# Editing an antibody against a tetratricopeptide repeat protein

The target is a tetratricopeptide repeat protein from Weeksellaceae, possibly just one domain of it: MGYELLKLGKINESITLFKLAANEFPKDANIFDSLGEAYFTGKQYNLALDSYKKAIHLGGTNGNAEKMIDKIGKEIGK

The starting binder is an antibody Fv: VH: EVKLEESGGGLVQPGGSMKLSCAASGFKLGGFPVDWVRQSPEKGLEWVAEIDSENLGNAIHYAESVKGRFTVSRDDSKSSVYLQMNSLRAEDTGIYYCSGLIQRYWGQGTLVTVSA VL: QVVLTQSPGIMSASPGEKVTITCSASSSVKSVYWFQQKPGTSPKLWIYSTSNLASGVPARFRGSGSGTSYSLTISRMEAEDAATYYCQQRSINSWTFGGGTKLEIK

The two are predicted to dock like this:
Amino acid sequence: MGYELLKLGKINESITLFKLAANEFPKDANIFDSLGEAYFTGKQYNLALDSYKKAIHLGGTNGNAEKMIDKIGKEIGK
Amino acid sequence: EVKLEESGGGLVQPGGSMKLSCAASGFKLGGFPVDWVRQSPEKGLEWVAEIDSENLGNAIHYAESVKGRFTVSRDDSKSSVYLQMNSLRAEDTGIYYCSGLIQRYWGQGTLVTVSA
Amino acid sequence: QVVLTQSPGIMSASPGEKVTITCSASSSVKSVYWFQQKPGTSPKLWIYSTSNLASGVPARFRGSGSGTSYSLTISRMEAEDAATYYCQQRSINSWTFGGGTKLEIK
């Protein structure tokens, strides 16, 4: 699981796994939300924003992507 | 703070072309997702186009009403996004806003008037 | 393409009144977003993903709904709430806004 890899601090491996999942299921909003979290954890904020935007386009994740976008906005505005 | 400023609007004849600019400041990222949204009395708010901060395969999308006529681009070295508008029609008249971070930040808008 | 129909188009409310603005979708959507716009200013994201208040939005605002029927409610109208409110749906290749509801203070 990609989240298990994040918990272990294996961020690049988690990103790779979620990217493979996104290729297999390109219309699953939850996968792009997860990819966004992996990018966010790795401080790759541009890619996190793109991933969360994709999740929103696919129907969203009950506001989680929007909350994370707010969090990124605060980080990059420092 | 994050700030967006549109420029390049004005009067243009039908069939003409115009390029709008959106300049961003007040943050440390070189680029971020931008949307173009326009507003007119007849149609209200209308989403026009979007561009991702970096390429994820489907980085740019357009509303059907402008597809093939409008092109979005970005120059991250200038912290700017552009909207090239070709084959302009009267119905393209309106205030054009750029908005950032998935519509969290909005500029003040630039007026585009398409009239003979 | 999803069409969003807002009702009413224009309304007035006295201070302290409960206000309800509706947004009806032509087909089922997952969620609706709300924007506030005052004259001479750009729109502001007000409520996201149906029911979440954007930062700085007063607690008297509430968003609700599902499927094709959504609403924005103000529990007690304040003068500063006078504005035009737009609903929005967000789907691939088609981000559409409702026609707006102009809310005036009596």

Binder residues carry H: or L: for the heavy or light chain, and target residues have no prefix. Numbering runs sequentially along each chain. Every structure, gain, loss and neutral effect here is a computational estimate, not a measurement.

The site is mostly helical. It offers the hydrophobic side chains of L49, I56, I69, I72 and I76, with Y45, N46, D50, K53, H57, E66 and D70 nearby. Each step is compared with the parent sequence, meaning the best design so far.

## Step 1: H:K28Y and H:E54I

In silico, H:K28Y with H:E54I should lower affinity for the target. In the parent, H:K28 in CDR-H1 hydrogen bonds to the backbone of I76 and K78, while H:E54 in CDR-H2 bonds to N46 and touches L47. Isoleucine cannot make that side-chain bond, but the variant has no reliable pose, so the cause stays open.

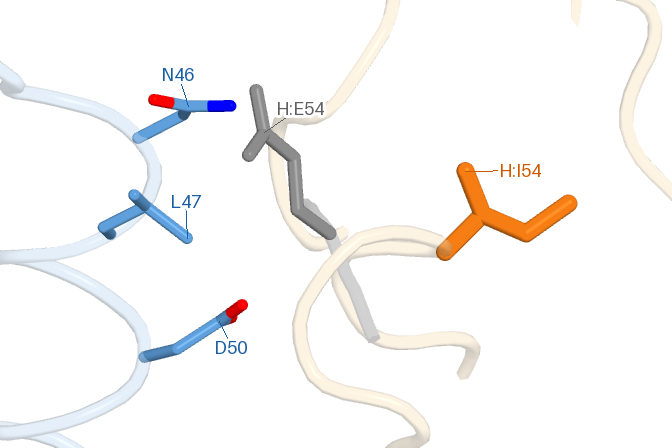
H:E54I near N46, L47 and D50, with the old side chain gray, the new one orange and target residues blue. Each close-up shows one of several predicted models, with close polar atoms joined by dashes; a bond that most other predictions lack is treated as absent in the text.

## Step 2: H:D35N and L:Y48S

Predicted binding strength for the H:D35N, L:Y48S variant seems far lower than for the parent sequence. H:D35 has no steady target contact, whereas the framework residue L:Y48 lies against G63, E66 and K67. Serine is much smaller, but no dependable pose emerges, and either edit could be responsible.

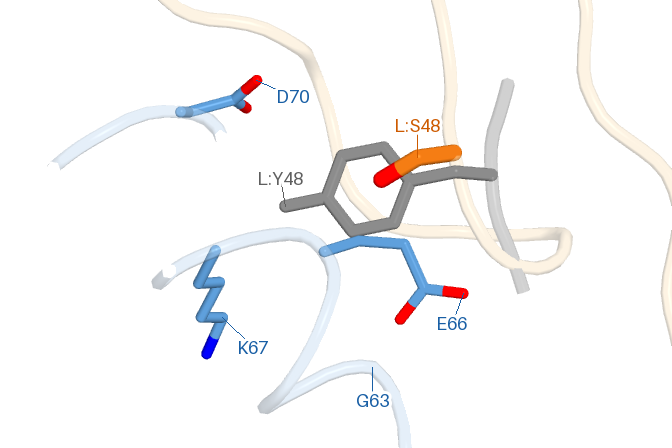
L:Y48S beside G63, E66, K67 and D70.

## Step 3: H:L56Q

The modelled interface after H:L56Q is plausibly far more stable. The CDR-H2 leucine rested against D50, and the glutamine only grazes it. A polar amide may suit that charged neighborhood better, though this contact alone hardly explains the gain. Elsewhere, H:F32 takes over Y45 and N46 from H:L29, which also leaves I76, and H:V2 reaches G73. This becomes the parent sequence.

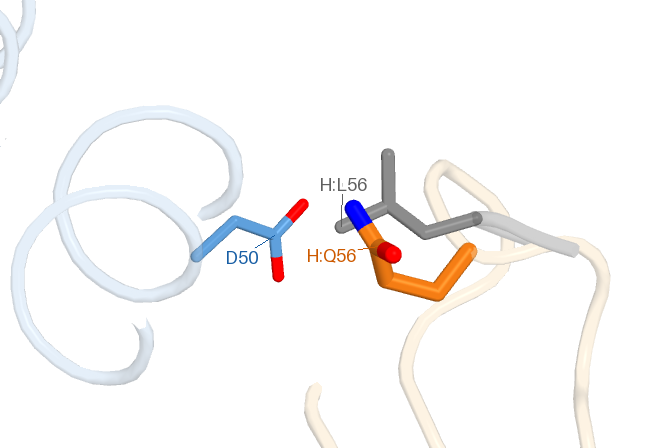
H:L56Q near D50, with the old binder laid onto the new pose.

## Step 4: H:N55D and L:Y48H

In silico, H:N55D with L:Y48H should weaken binding. H:N55 touched L47 and hydrogen bonded to D50. Aspartate holds neither contact, perhaps because D50 repels it. L:H48 keeps E66 but loses G63, so both edits give something up, and neither is kept.

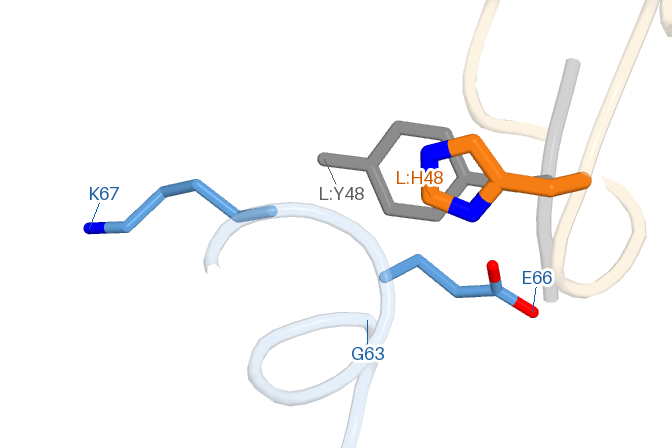
L:Y48H beside G63, E66 and K67.

## Step 5: H:G31D

Computed binding strength for the H:G31D variant seems about level with the parent sequence. The CDR-H1 glycine had no steady partner, while aspartate touches N46 and hydrogen bonds to it. An exposed hydrogen bond may only replace one with water, which could explain the lack of gain. The parent stays.

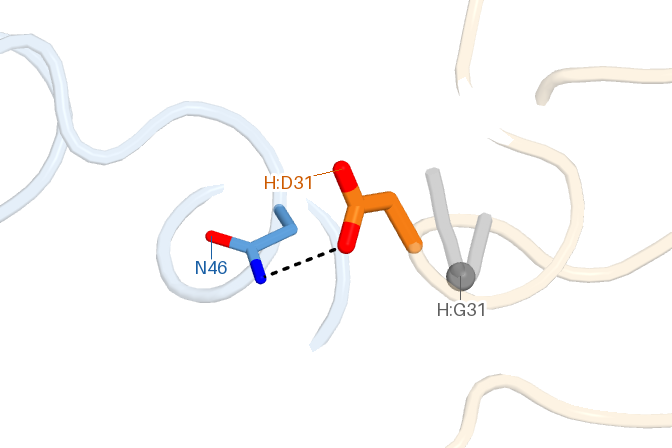
H:G31D next to N46.

## Step 6: H:F32M and L:W95M

The predicted interface after H:F32M and L:W95M is plausibly less stable. The H:F32 ring covered Y45, N46, L49 and I76, but methionine only brushes I76. In CDR-L3, a faint contact with H57 remains and one with K53 disappears. The lost ring contacts are the likelier cause, though the edits are not separated. Both are dropped.

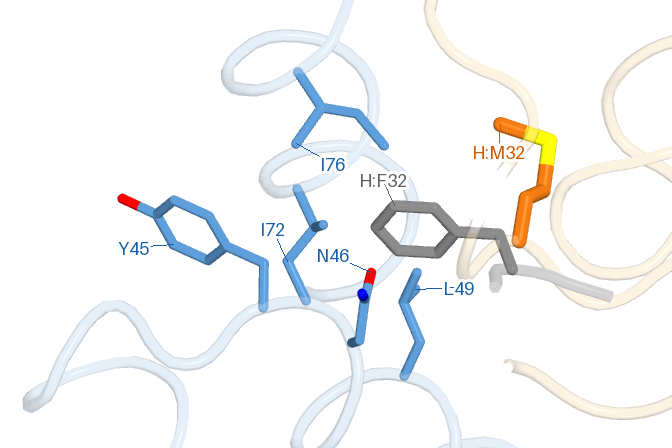
H:F32M among Y45, N46, L49, I72 and I76.

## Step 7: H:E50Y

In silico, H:E50Y should lower affinity sharply. The CDR-H2 glutamate forms a salt bridge with K53, and the variant yields no trustworthy pose. Tyrosine removes the charge and adds bulk, either of which could disrupt this spot. The glutamate stays.

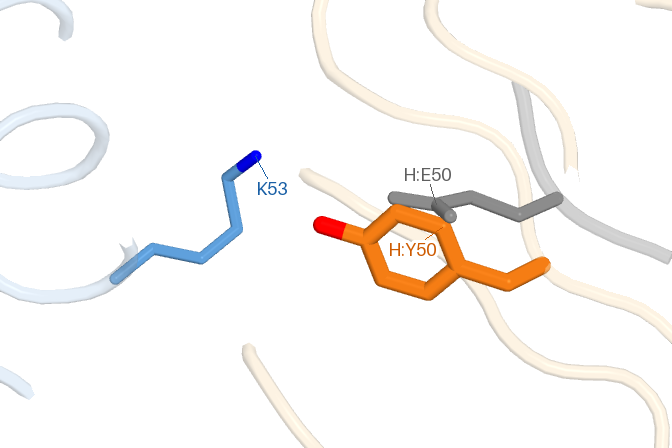
H:E50Y near K53.

## Step 8: H:R104H and L:R90K

Predicted binding strength for the H:R104H, L:R90K variant seems higher than for the parent sequence. In CDR-H3, arginine's salt bridge with D70 gives way to a histidine that nestles against E66, I69 and D70 and bonds to the E66 backbone. In CDR-L3, lysine meets I56, where arginine only skimmed H57. Closer packing may outweigh the lost bridge, and both edits carry forward together.

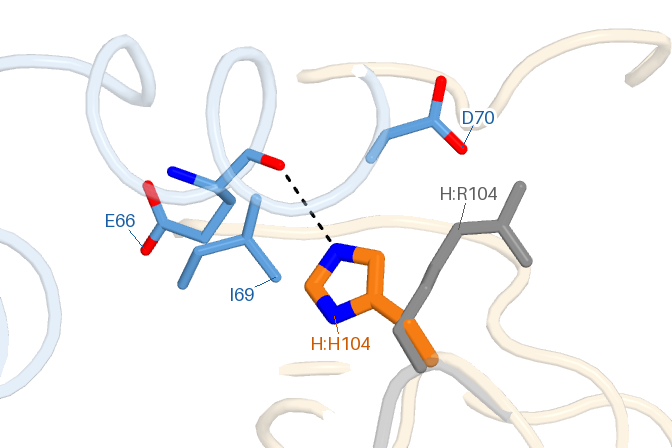
H:R104H beside E66, I69 and D70.

## Step 9: H:F27L

The modelled interface after H:F27L is plausibly about as stable as before. Both side chains contact I76, suggesting that either hydrophobic group will do. CDR-H1 also rearranges: H:F32 loses N46, L49 and I76, while H:K28 and H:L29 gain contacts that may compensate. The parent is unchanged.

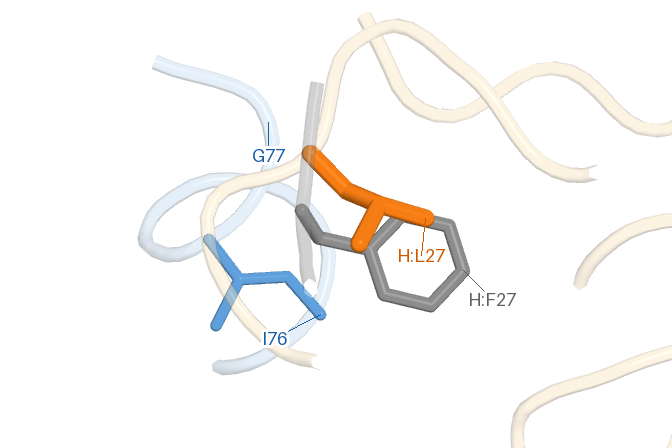
H:F27L near I76 and G77.

## Step 10: L:Y48K

In silico, L:Y48K should reduce affinity substantially. Lysine keeps tyrosine's contact with E66 but loses G63, and H:H104 slips off D70. A positive charge might look attractive near E66, yet no salt bridge appears, and nearby K67 may repel it. The edit is discarded.

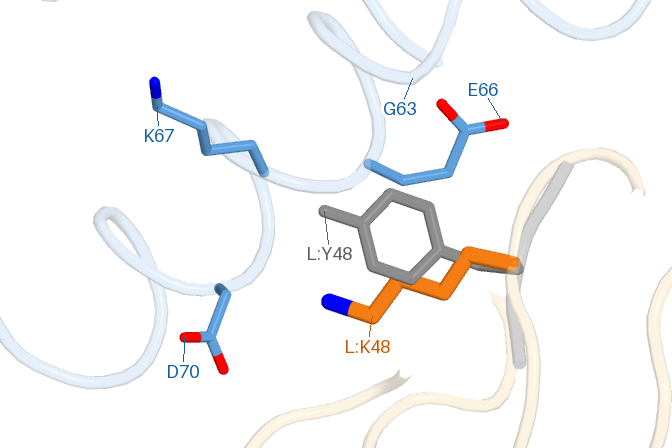
L:Y48K beside G63, E66, K67 and D70.

## Step 11: H:N55Q and L:Y48G

Computed binding strength for the H:N55Q, L:Y48G variant seems roughly level with the parent sequence. The longer H:Q55 trades L47 for hydrogen bonds with N46 and D50, and H:Q56 also bonds to D50. Glycine gives up nearly all of L:Y48's contact, although L:N52 moves onto G63. Gains may offset losses, and the tyrosine is apparently not indispensable. Neither edit is adopted.

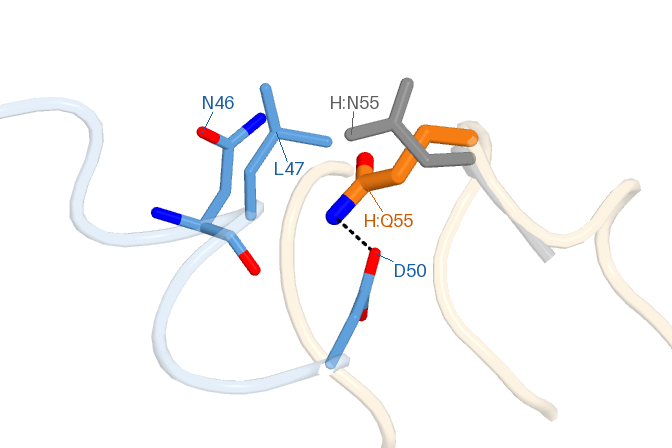
H:N55Q near N46, L47 and D50.

## Step 12: H:L101W and L:N52H

The predicted interface after H:L101W and L:N52H is plausibly far less stable. In CDR-H3, leucine sat among L49, I72 and I76. Tryptophan swaps I72 for I69 and G73, while H:F32 loses N46, L49 and I76, possibly crowded out. In CDR-L2, histidine turns a faint touch on N62 into hydrogen bonds. The new contacts do not rescue the pair, which is dropped.

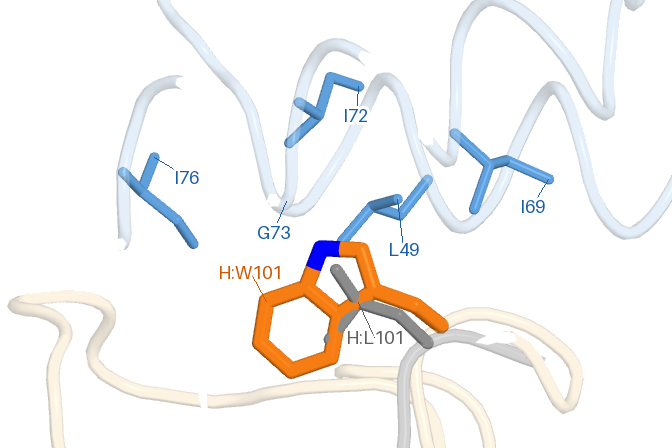
H:L101W among L49, I69, I72, G73 and I76.

## Step 13: H:G31Q and L:I92P

In silico, H:G31Q with L:I92P should raise affinity for the target. Glutamine rests against N46, which glycine hardly reached, and H:F32 gains I72, though H:H104 loses its backbone bond. Proline keeps isoleucine's contact with H57 and may stiffen CDR-L3. Aspartate also reached N46 in step 5 without a gain, so that contact alone may not be the reason. Both edits join the parent sequence.

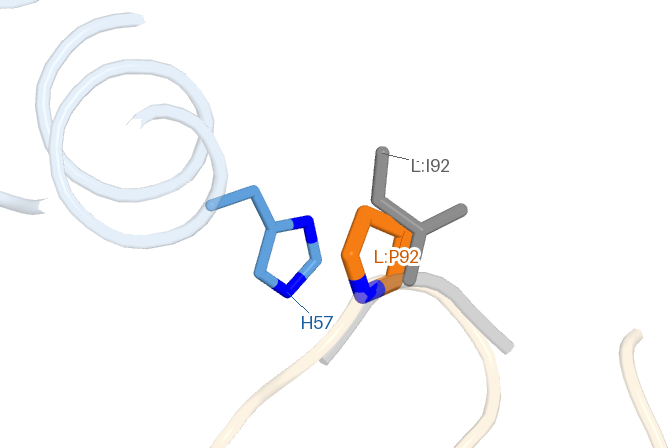
L:I92P next to H57.

## Step 14: L:K90F

Predicted binding strength for the L:K90F variant seems lower than for the parent sequence. Phenylalanine keeps I56 and adds H57, but L:W95 loses its hydrogen bond to H57. The ring may disturb that neighboring interaction, at a cost that new bonds elsewhere do not repay. Lysine stays.

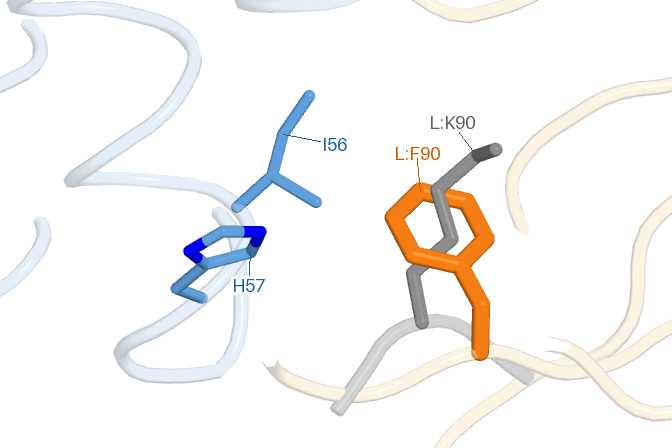
L:K90F beside I56 and H57.

## Step 15: H:F32G and H:I102L

The modelled interface after H:F32G and H:I102L is plausibly much less stable. Glycine abandons the ring's contacts with Y45, N46, L49, I72 and I76. In CDR-H3, leucine retains K53 and I69 but loses L49. Both edits uncover hydrophobic surface, which probably accounts for the loss, and neither is kept.

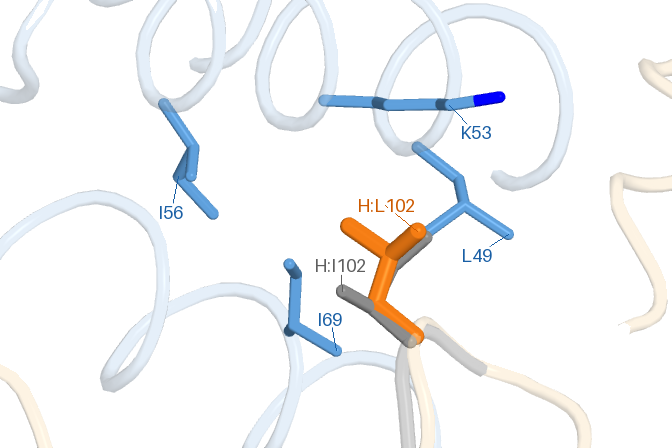
H:I102L among L49, K53, I56 and I69.

## Step 16: H:S53K and H:Y105F

In silico, H:S53K with H:Y105F should lower affinity markedly. Serine hydrogen bonded to D50, whereas lysine lies against N46 without forming a salt bridge. H:Q31 and H:F32 both lose N46, perhaps displaced by it. Phenylalanine preserves tyrosine's contact with G73, so suspicion falls on the lysine, though it is not tested alone. The parent stays.

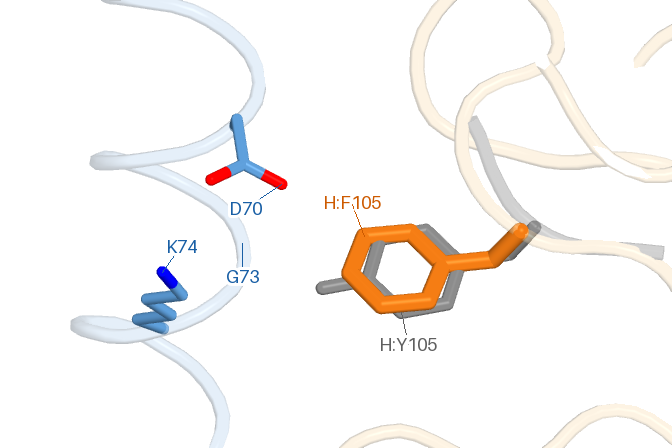
H:Y105F near D70, G73 and K74.

## What this target wants

The best design carries H:G31Q, H:L56Q, H:R104H, L:R90K and L:I92P. It is predicted to bind far more strongly than the start, with a confidently modelled interface.

Its sequence: VH: EVKLEESGGGLVQPGGSMKLSCAASGFKLGQFPVDWVRQSPEKGLEWVAEIDSENQGNAIHYAESVKGRFTVSRDDSKSSVYLQMNSLRAEDTGIYYCSGLIQHYWGQGTLVTVSA VL: QVVLTQSPGIMSASPGEKVTITCSASSSVKSVYWFQQKPGTSPKLWIYSTSNLASGVPARFRGSGSGTSYSLTISRMEAEDAATYYCQQKSPNSWTFGGGTKLEIK

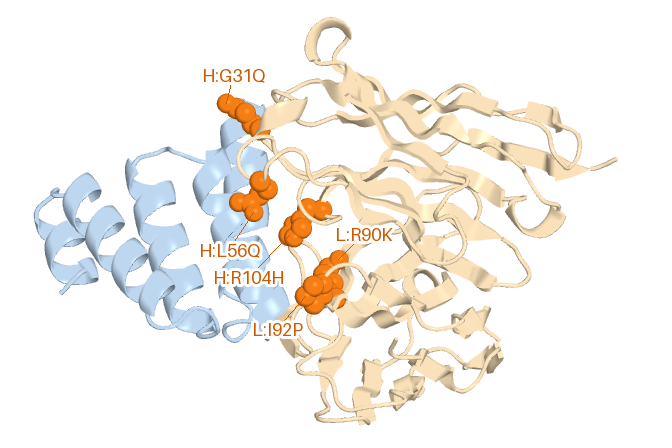
The final complex, with the target pale blue, the binder pale orange and side chains that differ from the start as orange spheres.

The predictions favor a closely fitted hydrophobic cover over L49, I69, I72 and I76, supplied by aromatic H:F32 and aliphatic H:L101 and H:I102. Either phenylalanine or leucine serves at H:27.

Around that core, they favor acidic H:E50 and H:D52 facing K53, small polar H:S53 bonding to D50, and neutral amides at H:55 and H:56. H:L56Q is the only predicted gain traced to a single edit. Histidine at H:104 with lysine at L:90, and glutamine at H:31 with proline at L:92, are supported as pairs. On the light chain, L:Y33 and L:Y48 meet E66, and L:W95 bonds to H57.

The clearest edits to avoid are tyrosine at H:50, lysine at L:48 and phenylalanine at L:90. Paired edits also caution against shrinking H:F32, enlarging H:L101, or placing a charge at H:53 or H:55. In these predictions, an added contact counts for little if its neighbors lose theirs.